Editing a nanobody against a plant pleckstrin homology domain

The target is pleckstrin homology domain-containing protein 1-like, from green plants, and the sequence used here may be just one domain of the protein.

Target sequence: MDAILRALGSGADPEDYAGLEFWSDPERVGWLTKQGEYIKTWRRRWFVLKQGKLLWFKESTVSRTSIPRGVIQVGHCLTVKGAEDTLNKPFSFEISTSDGCTMYFIADSDKEKEEWINSIGRCIVQHSRSVTDSEVVDYDSRP

The binder is a nanobody, a single antibody domain with three variable loops (CDR1, CDR2 and CDR3) on a supporting framework. Residues are numbered sequentially along each chain, without an antibody numbering scheme.

Starting nanobody: EVQLVESGGGLVQAGGSLRLSCVASGIDISDDELAWYRQPPGNERDWVATILGDLTAYADSVKGRFTVSRDNAKNTLYLQMNSLEPEDTATYYCWDEDDAIWGQGTLVTVSS

Backbone model:
């Protein structure tokens, strides 16, 4: 089990974010449009990045009583990169996980897409149990 | 009060069938994305099936054996489980993706 890093997804169990104060002092927040993991429709969600977790909610008014629709353990992700060519959708990006899943997102602008990629990329480096040189260079290359 | 209540769990022999129900109160689930999850004893909660309108999706382990459906007049989500195997033993939960609500679960035990 330690060799397989689970990133999770929709339908988050409360244990998956236990002890995280996601409502307070987040590292990054904002609206993204995410493709459903099981039925591939596009849904707009409020995303919160904090302490190696990326959580999403129905509404932007996130409080301690809010229930995330899902959570990604960012340290269990392998890559984050643009996906415009794959999806033929502007401002799109993807996150791939060590358990073989790929999740797709659309930002509201190219600037927001790049900022999300950079923030998530730094989180992957910071929270990974192991980090390859090529992945670090690709996503955390800014001085 | 908004809640989802599962029922229909029980003990069956391998090869048997069960139909689970999830009744919603305090909300209308007609247009919602709804799912079944299950948690085997001592294990993590796993996705089983999802329904949104006429679209459905199933985990590979249950395809061809389980059917998710709903009856909007009764505000109820169903899971028809056929050809049950001991590996299907779990607590089954319904989930409303739109409103972020879990049910309290119903136990299914499949014996050899």
């Amino acid at each position: 089990m330690d060799a397989i890093l689970r990133a999770l997804g929709s339908g988050a169990d409360p244990e998956d974010y236990a002890g995280l104060e996601f409502w307070s002092d987040p590292e990054r927040v904002g609206w993204l449009t995410k493709q459903g993991e099981y039925i591939k429709t596009w849904r707009r969600r409020w995303f919160v990045l904090k302490q190696g977790k990326l959580l999403w909610f129905k509404e932007s008014t996130v409080s301690r009583t809010s229930i995330p629709r899902g959570v990604i353990q960012v340290g269990h992700c392998l890559t984050v990169k643009g996906a415009e060519d794959t999806l033929n959708k502007p401002f799109s990006f993807e996150i791939s996980t060590s358990d073989g899943c790929t999740m797709y997102f659309i930002a509201d602008s190219d600037k927001e897409k790049e900022e999300w990629i950079n923030s998530i990329g730094r989180c992957i480096v910071q929270h990974s149990r192991s980090v390859t040189d090529s992945e670090v260079v690709d996503y955390d290359s800014r001085p | 009060e908004v809640q989802l209540v599962e029922s229909g769990g029980g003990l069956v022999q391998a090869g048997g069938s069960l139909r689970l129900s999830c009744v919603a109160s305090g909300i209308d689930i007609s247009d919602d994305e709804l799912a079944w999850y299950r948690q085997p004893p001592g294990n993590e909660r796993d996705w089983v099936a999802t329904i949104l309108g006429d679209l459905t999706a199933y985990a590979d382990s249950v395809k061809g054996r389980f059917t998710v459906s709903r009856d909007n007049a009764k505000n109820t989500l169903y899971l028809q489980m056929n050809s049950l195997e001991p590996e299907d033993t779990a607590t089954y939960y319904c989930w409303d993706e739109d409103d972020a609500i879990w049910g309290q679960g119903t136990l299914v035990t499949v014996s050899s």

The site on the target combines positively charged strands, bearing Arg43, Arg45 and Arg69, with loops that offer the hydrophobic Tyr38, Ile39 and Ile67. At the start, the binder's Glu33, Glu97 and Asp98 form salt bridges on the strands, while its CDR2 and Trp47 cover the target's Tyr38 and Ile39. Other framework residues meet the target's N-terminal stretch, from Arg6 to Asp13.

Every structure and binding outcome here comes from prediction, and nothing has been measured. Each mutant is made from the running best, initially the starting nanobody, and is compared with it. Edits always refer to binder residues.

1. Changing leucine 34 to methionine in CDR1 and leucine 52 to glutamate in CDR2 leaves predicted binding about the same. Position 34 has no lasting contact with the target as either residue. Leu52 rests against the target's Ile39, whereas Glu52 forms a salt bridge with the target's Arg43. The new charge pair may simply offset the lost hydrophobic contact, although the two edits are not tested apart. Neither is carried forward.

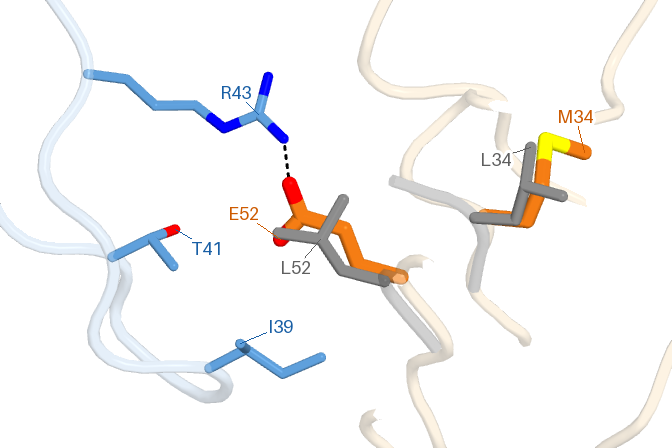
Leucine 52 to glutamate and leucine 34 to methionine are shown with the target's Ile39, Thr41 and Arg43, with old side chains in gray, new ones in orange and target residues in blue. The close-ups each come from a single predicted structure, whose polar contacts are dashed; the description keeps to bonds found in a majority of the models.

2. Tryptophan 95 to valine, in CDR3, gives a poorer predicted binder. Trp95 lies against the target's Gly11 and Arg69, and its broad ring suits both the exposed backbone of a glycine and the long side chain of an arginine. The mutant cannot be placed on the target with confidence, so its contacts are unknown. Valine is probably too small to span the same surface, and Trp95 stays.

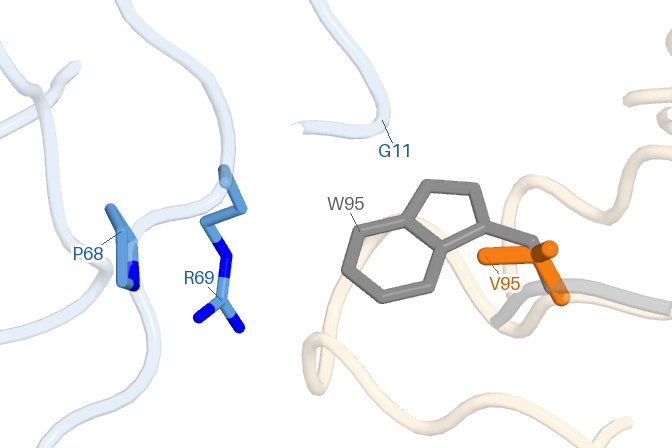
Tryptophan 95 to valine is shown by the target's Gly11, Pro68 and Arg69, with the mutant laid onto the earlier design's pose.

3. With isoleucine 51 to phenylalanine in CDR2, the mutant ranks far lower. Ile51 only grazes the target's Ile39, and no reliable binding geometry emerges with Phe51. So slight a contact does not explain so large a predicted loss. In antibody domains this residue often points inward, so a bulky ring might disturb the shape of CDR2. The edit is dropped.

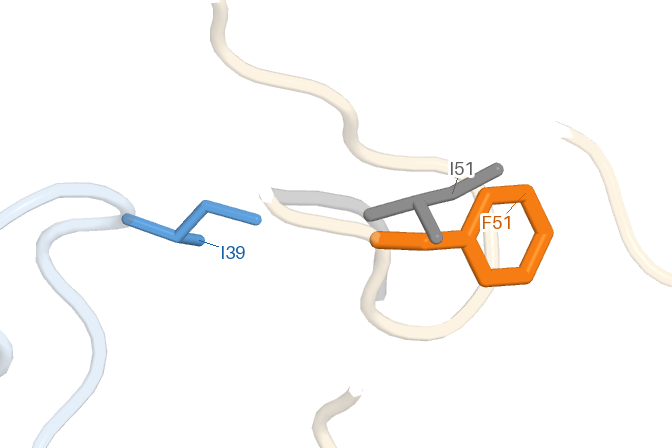
Isoleucine 51 to phenylalanine is shown with the target's Ile39.

4. Leucine 55 to tyrosine, also in CDR2, is disfavored by the calculation. Together with the binder's Thr50 and Leu52, Leu55 surrounds the target's Ile39, matching one aliphatic side chain with another. The placement of the tyrosine mutant is uncertain. A longer, flat side chain may fit this cluster less well, and leucine is retained.

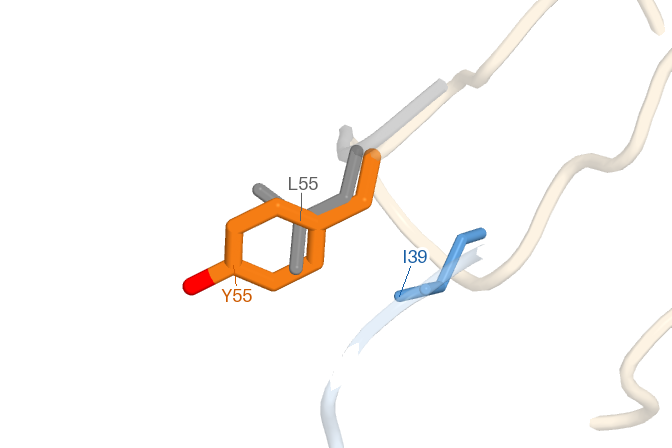
Leucine 55 to tyrosine is shown beside the target's Ile39.

5. The edit of leucine 55 to phenylalanine brings a large predicted loss. The contact at stake is again with the target's Ile39, and again the model finds no dependable arrangement. Phenylalanine lacks tyrosine's hydroxyl, so the ring they share is the likelier problem, and hydrophobicity alone seems insufficient here. The contacts do not reveal why phenylalanine fares worse. Leu55 remains.

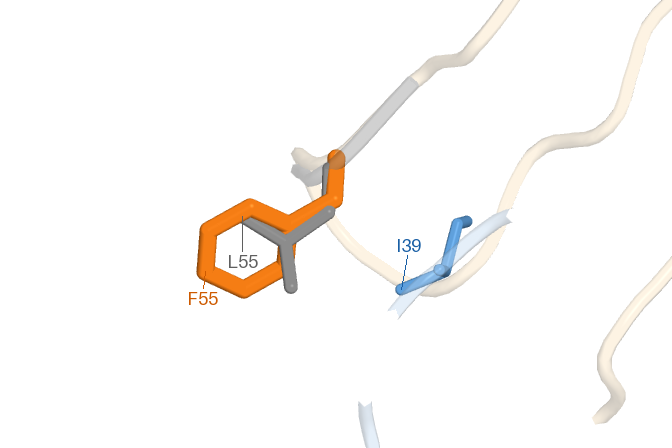
Leucine 55 to phenylalanine is shown beside the target's Ile39.

6. When CDR1 receives glutamate 33 to aspartate, the nanobody is predicted to bind much more weakly. Glu33 forms a salt bridge with the target's Arg43, while the mutant has no trustworthy pose. Aspartate keeps the negative charge but is one methylene shorter, which suggests that the bridge depends on reach as well as charge. The running best is unchanged.

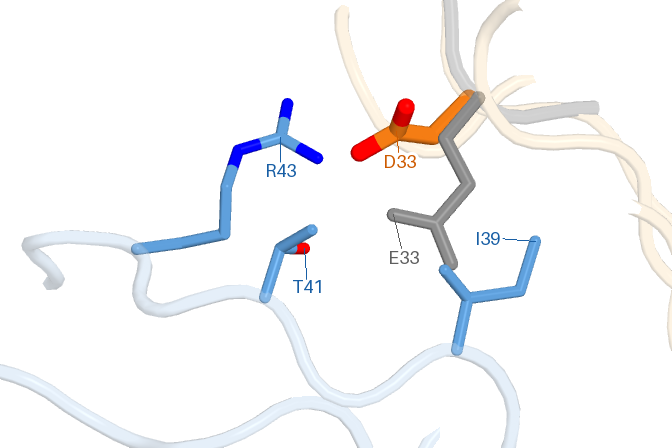
Glutamate 33 to aspartate is shown with the target's Ile39, Thr41 and Arg43, with the mutant laid onto the earlier design's pose.

7. Combining isoleucine 51 to valine in CDR2 with alanine 100 to tryptophan in CDR3 yields a much poorer predicted binder. Before the edits, Ile51 brushes the target's Ile39 and Ala100 sits against the target's Ile67. Afterward the complex is too uncertain to read. Tryptophan could crowd a space that held only a methyl group, or valine could support CDR2 less well, and this mutant cannot separate the two. Both edits are discarded.

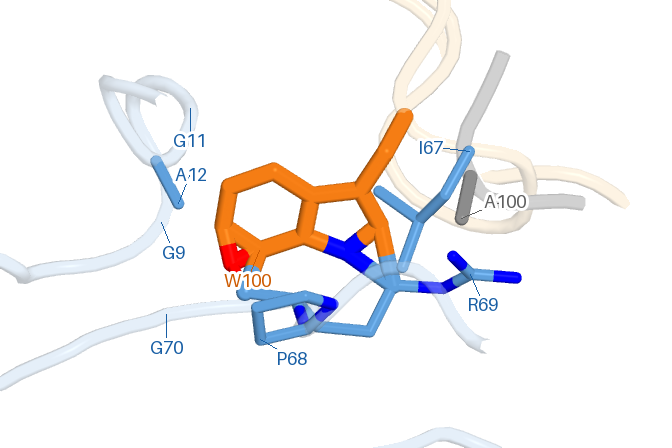
Alanine 100 to tryptophan is shown among target residues including Gly11, Ala12, Ile67 and Arg69.

8. Glutamate 33 to lysine, in CDR1, ranks lower than the running best. It puts a positive charge where the acid paired with the target's Arg43, and the model does not settle on a binding mode. Repulsion is plausible, but the predicted loss is smaller than with aspartate, so charge cannot be the whole account. Both results fit a preference for glutamate's particular combination of length and charge, and Glu33 is kept.

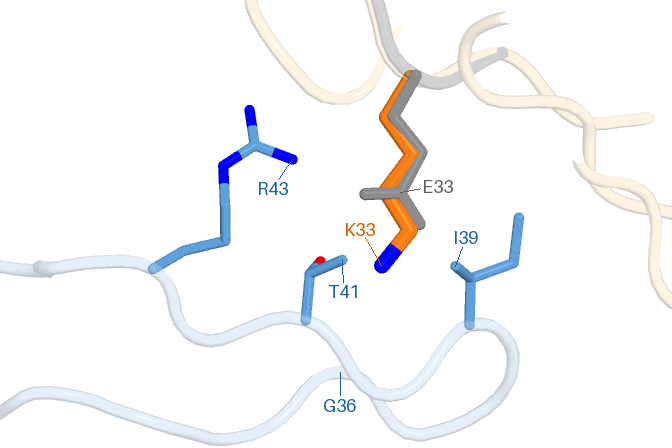
Glutamate 33 to lysine is shown with the target's Ile39, Thr41 and Arg43, with the mutant laid onto the earlier design's pose.

9. A pair of CDR3 edits, glutamate 97 to serine and alanine 100 to isoleucine, is strongly disfavored by the calculation. Glu97 makes a salt bridge with the target's Arg45 and a backbone hydrogen bond to its Arg69, while Ala100 touches its Ile67. The mutant's contacts cannot be assigned reliably. Serine offers little surface to replace what glutamate provides, and a branched isoleucine may be too bulky at 100. Either could be responsible, and neither is kept.

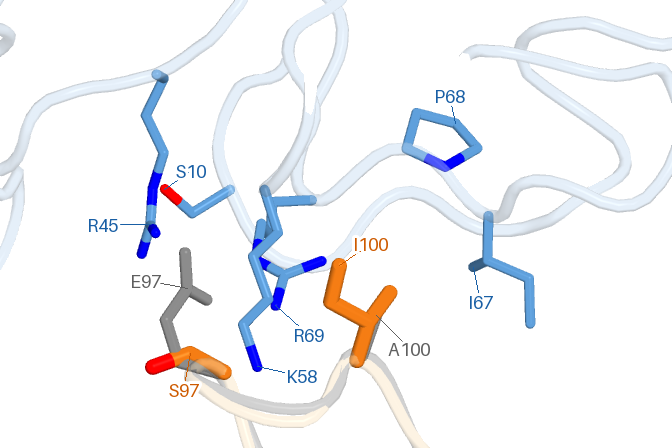
Alanine 100 to isoleucine and glutamate 97 to serine are shown with the target's Arg45, Lys58, Ile67 and Arg69, with the mutant laid onto the earlier design's pose.

10. Glutamate 97 to tryptophan with aspartate 99 to serine, both in CDR3, produces a predicted gain. Trp97 gives up the salt bridge and instead lies against the target's Arg45, Lys58 and Arg69, keeping the backbone hydrogen bond to Arg69. Asp99 lightly touched the target's Lys58 and Arg69, and Ser99 just brushes Arg69. The pose shifts: the binder's Asp98 gains a salt bridge with the target's Lys58, and the binder's own Arg45 loses its bridge to the target's Asp13. Aromatic rings can pair with both the positive ends and the hydrocarbon stems of arginine and lysine, so tryptophan plausibly suits this patch, though neither edit can be credited alone. This mutant becomes the running best.

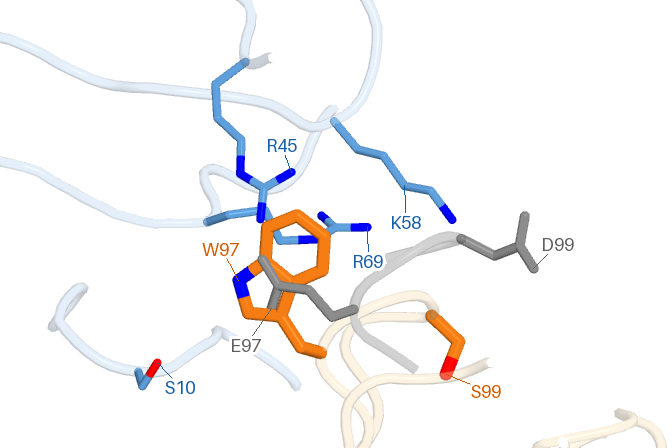
Glutamate 97 to tryptophan and aspartate 99 to serine are shown with the target's Arg45, Lys58 and Arg69.

11. Aspartate 98 to histidine, in CDR3, makes the new running best a far poorer predicted binder. Asp98 has a salt bridge to the target's Lys58 and a backbone hydrogen bond to its Arg69, and the mutant is not docked with any certainty. Histidine removes the negative charge and adds a ring, a trade that this version of the loop apparently does not accommodate. The edit is set aside.

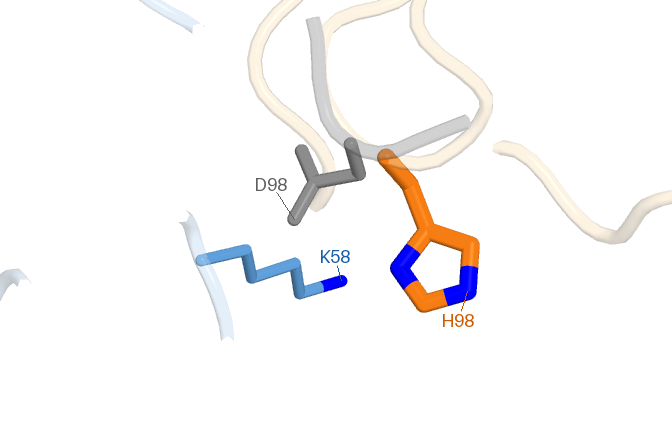
Aspartate 98 to histidine is shown by the target's Lys58, with the mutant laid onto the earlier design's pose.

12. Next door in CDR3, serine 99 to proline ranks far lower. Ser99 makes only glancing contact with the target's Arg69, so losing that touch hardly accounts for the result, and the mutant offers no reliable pose to inspect. Proline restricts the backbone and removes an amide hydrogen, which could distort the loop where residues 97 and 98 bond to the target. Ser99 stays.

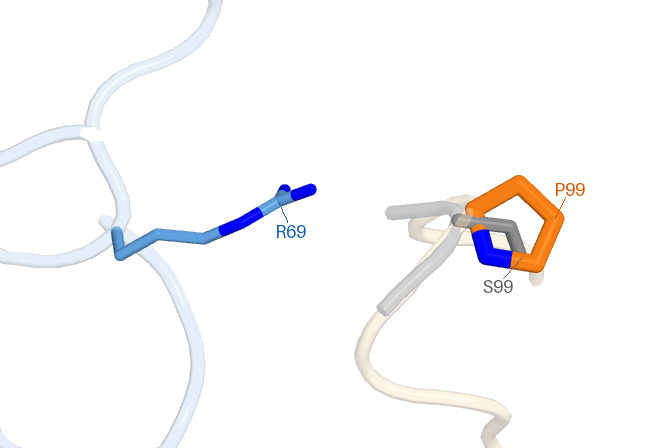
Serine 99 to proline is shown with the target's Arg69.

13. For isoleucine 101 to valine, in CDR3, the calculation shows no clear preference. Neither side chain keeps a steady contact with the target, which fits a tolerance for this small trim. Elsewhere, the binder's Trp97 picks up contact with the target's Arg43, without an evident change in rank. The running best keeps Ile101.

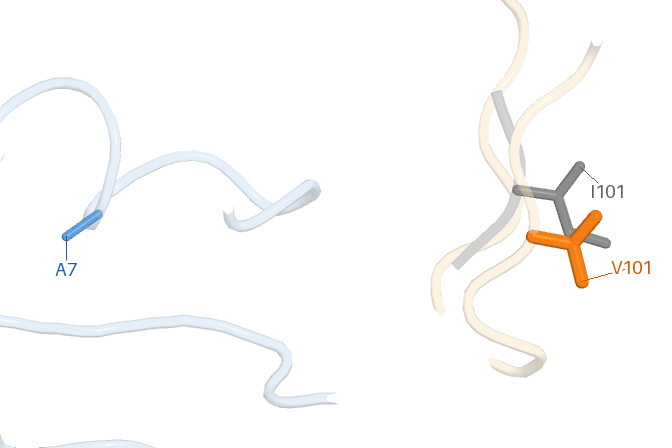
Isoleucine 101 to valine is shown with the target's Ala7.

14. Glutamate 33 to aspartate in CDR1, together with leucine 55 to histidine in CDR2, results in a large predicted loss. The original residues supply the salt bridge to the target's Arg43 and hydrophobic contact with its Ile39, and the mutant's position is unresolved. Asp33 alone was already strongly disfavored in the starting design, so little can be concluded about His55. Neither edit goes forward.

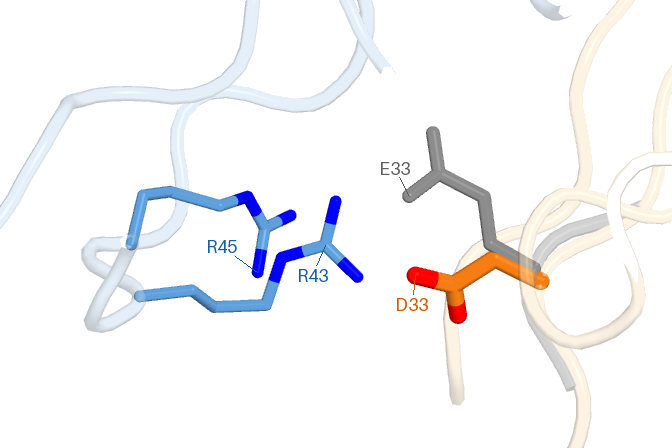
Glutamate 33 to aspartate is shown with the target's Arg43 and Arg45, with the mutant laid onto the earlier design's pose.

15. With alanine 100 to glycine in CDR3, the nanobody is predicted to bind more tightly. Ala100 rested on the target's Ile67, whereas Gly100 only skims Ile67 and Arg69. Meanwhile the binder's Trp95 regains contact with the target's Arg69. Removing the methyl group may relieve crowding or allow a backbone shape that seats the neighboring residues better, so less contact at one position can serve the interface as a whole. Gly100 joins Trp97 and Ser99 in the running best.

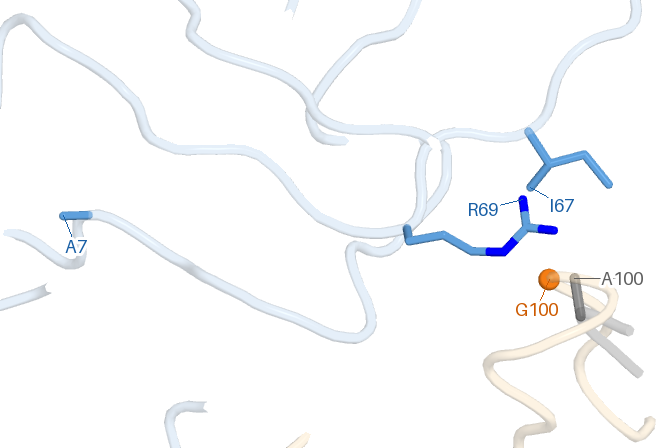
Alanine 100 to glycine is shown with the target's Ala7, Ile67 and Arg69.

16. The mutant carrying isoleucine 51 to glutamine in CDR2 and glycine 100 to tyrosine in CDR3 is heavily disfavored by the calculation. Ile51 has only marginal contact with the target's Ile39, as does Gly100 with its Ile67 and Arg69, and no credible pose is found after the edits. Tyrosine adds bulk where removing it helped, while glutamine makes a probably inward-facing position polar. Their effects cannot be separated, and both are dropped.

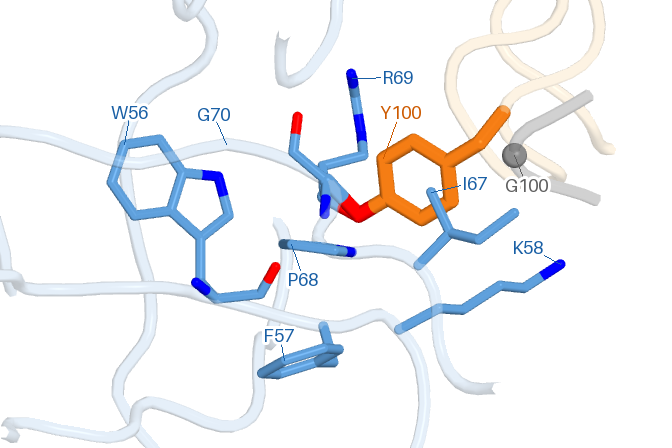
Glycine 100 to tyrosine is shown among target residues including Trp56, Lys58, Ile67 and Arg69.

17. Serine 99 to methionine plus glycine 100 to glutamine, both in CDR3, gives a much poorer predicted binder. The two small residues pass lightly over the target's Ile67 and Arg69, and with the longer ones the complex is poorly defined. The result fits a turn with little spare room, although it does not show which edit matters more. The running best stands.

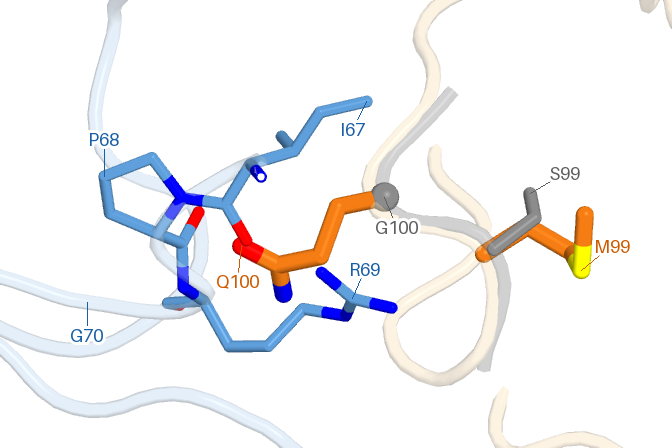
Glycine 100 to glutamine and serine 99 to methionine are shown with the target's Ile67, Pro68, Arg69 and Gly70, with the mutant laid onto the earlier design's pose.

18. Aspartate 98 to histidine, now in a CDR3 that carries Gly100, is favored by the calculation. In this background Asp98 forms its salt bridge with the target's Arg43. His98 instead makes a hydrogen bond to the target's Lys58 and preserves the backbone bond to its Arg69, while the binder's Trp102 gains a hydrogen bond to the backbone of the target's Ala12. The same edit caused a large predicted loss in mutant 11, which differs only in having Ala100. Glycine may give the loop the freedom to position the histidine ring, and the comparison shows that an edit's outcome can depend on its neighbors. His98 is carried forward.

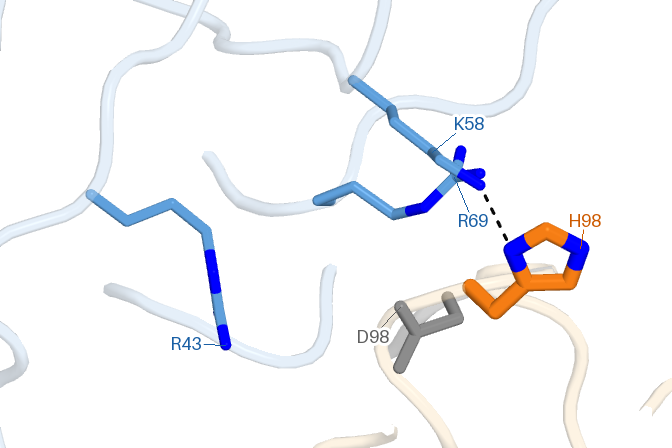
Aspartate 98 to histidine is shown with the target's Arg43, Lys58 and Arg69.

Mutant 18 is the best design overall. It ranks far higher than the starting nanobody and has a confidently predicted interface. Its changes form one stretch of CDR3: Trp97, His98, Ser99 and Gly100.

Final nanobody: EVQLVESGGGLVQAGGSLRLSCVASGIDISDDELAWYRQPPGNERDWVATILGDLTAYADSVKGRFTVSRDNAKNTLYLQMNSLEPEDTATYYCWDWHSGIWGQGTLVTVSS

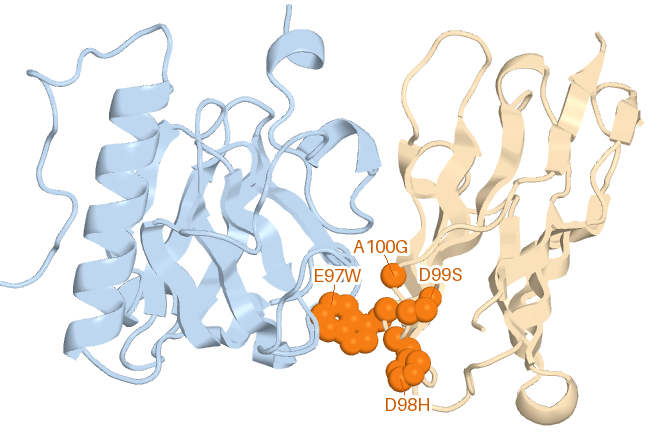
The whole final complex is shown with the target in pale blue, the binder in pale orange and the side chains that differ from the start as orange spheres.

Against this target, the predictions favor a binder that meets the basic strands with aromatic surface as well as charge. In the best design, Trp97, introduced together with Ser99, lies against the target's Arg43, Arg45, Trp56, Lys58 and Arg69, and Trp95 covers the target's Gly11 and Arg69. The backbone of binder residues 97 and 98 bonds to Arg69. Glycine is preferred at 100, and histidine at 98 is favored only with that glycine in place. Position 33 calls for glutamate to reach the target's Arg43, and position 55 for leucine against its Ile39, alongside Thr50 and Leu52.

The remaining contacts come from residues that were never edited, so their preferences are untested. The binder's Trp47 and Ala57 meet the target's Tyr38, its Glu44 pairs with Arg6, and its Tyr37 and Trp102 bond to the target's backbone at Ser10 and Ala12.

The predictions argue against shrinking Trp95, replacing Glu33 with aspartate or lysine, and placing an aromatic ring at 55, phenylalanine at 51 or proline at 99. Larger side chains at 100 also look best avoided, although each was tried only alongside another edit. Overall, the calculation favors keeping the CDR1 salt bridge and the aliphatic CDR2 patch, and presenting the tryptophans of CDR3 beside a small, flexible turn.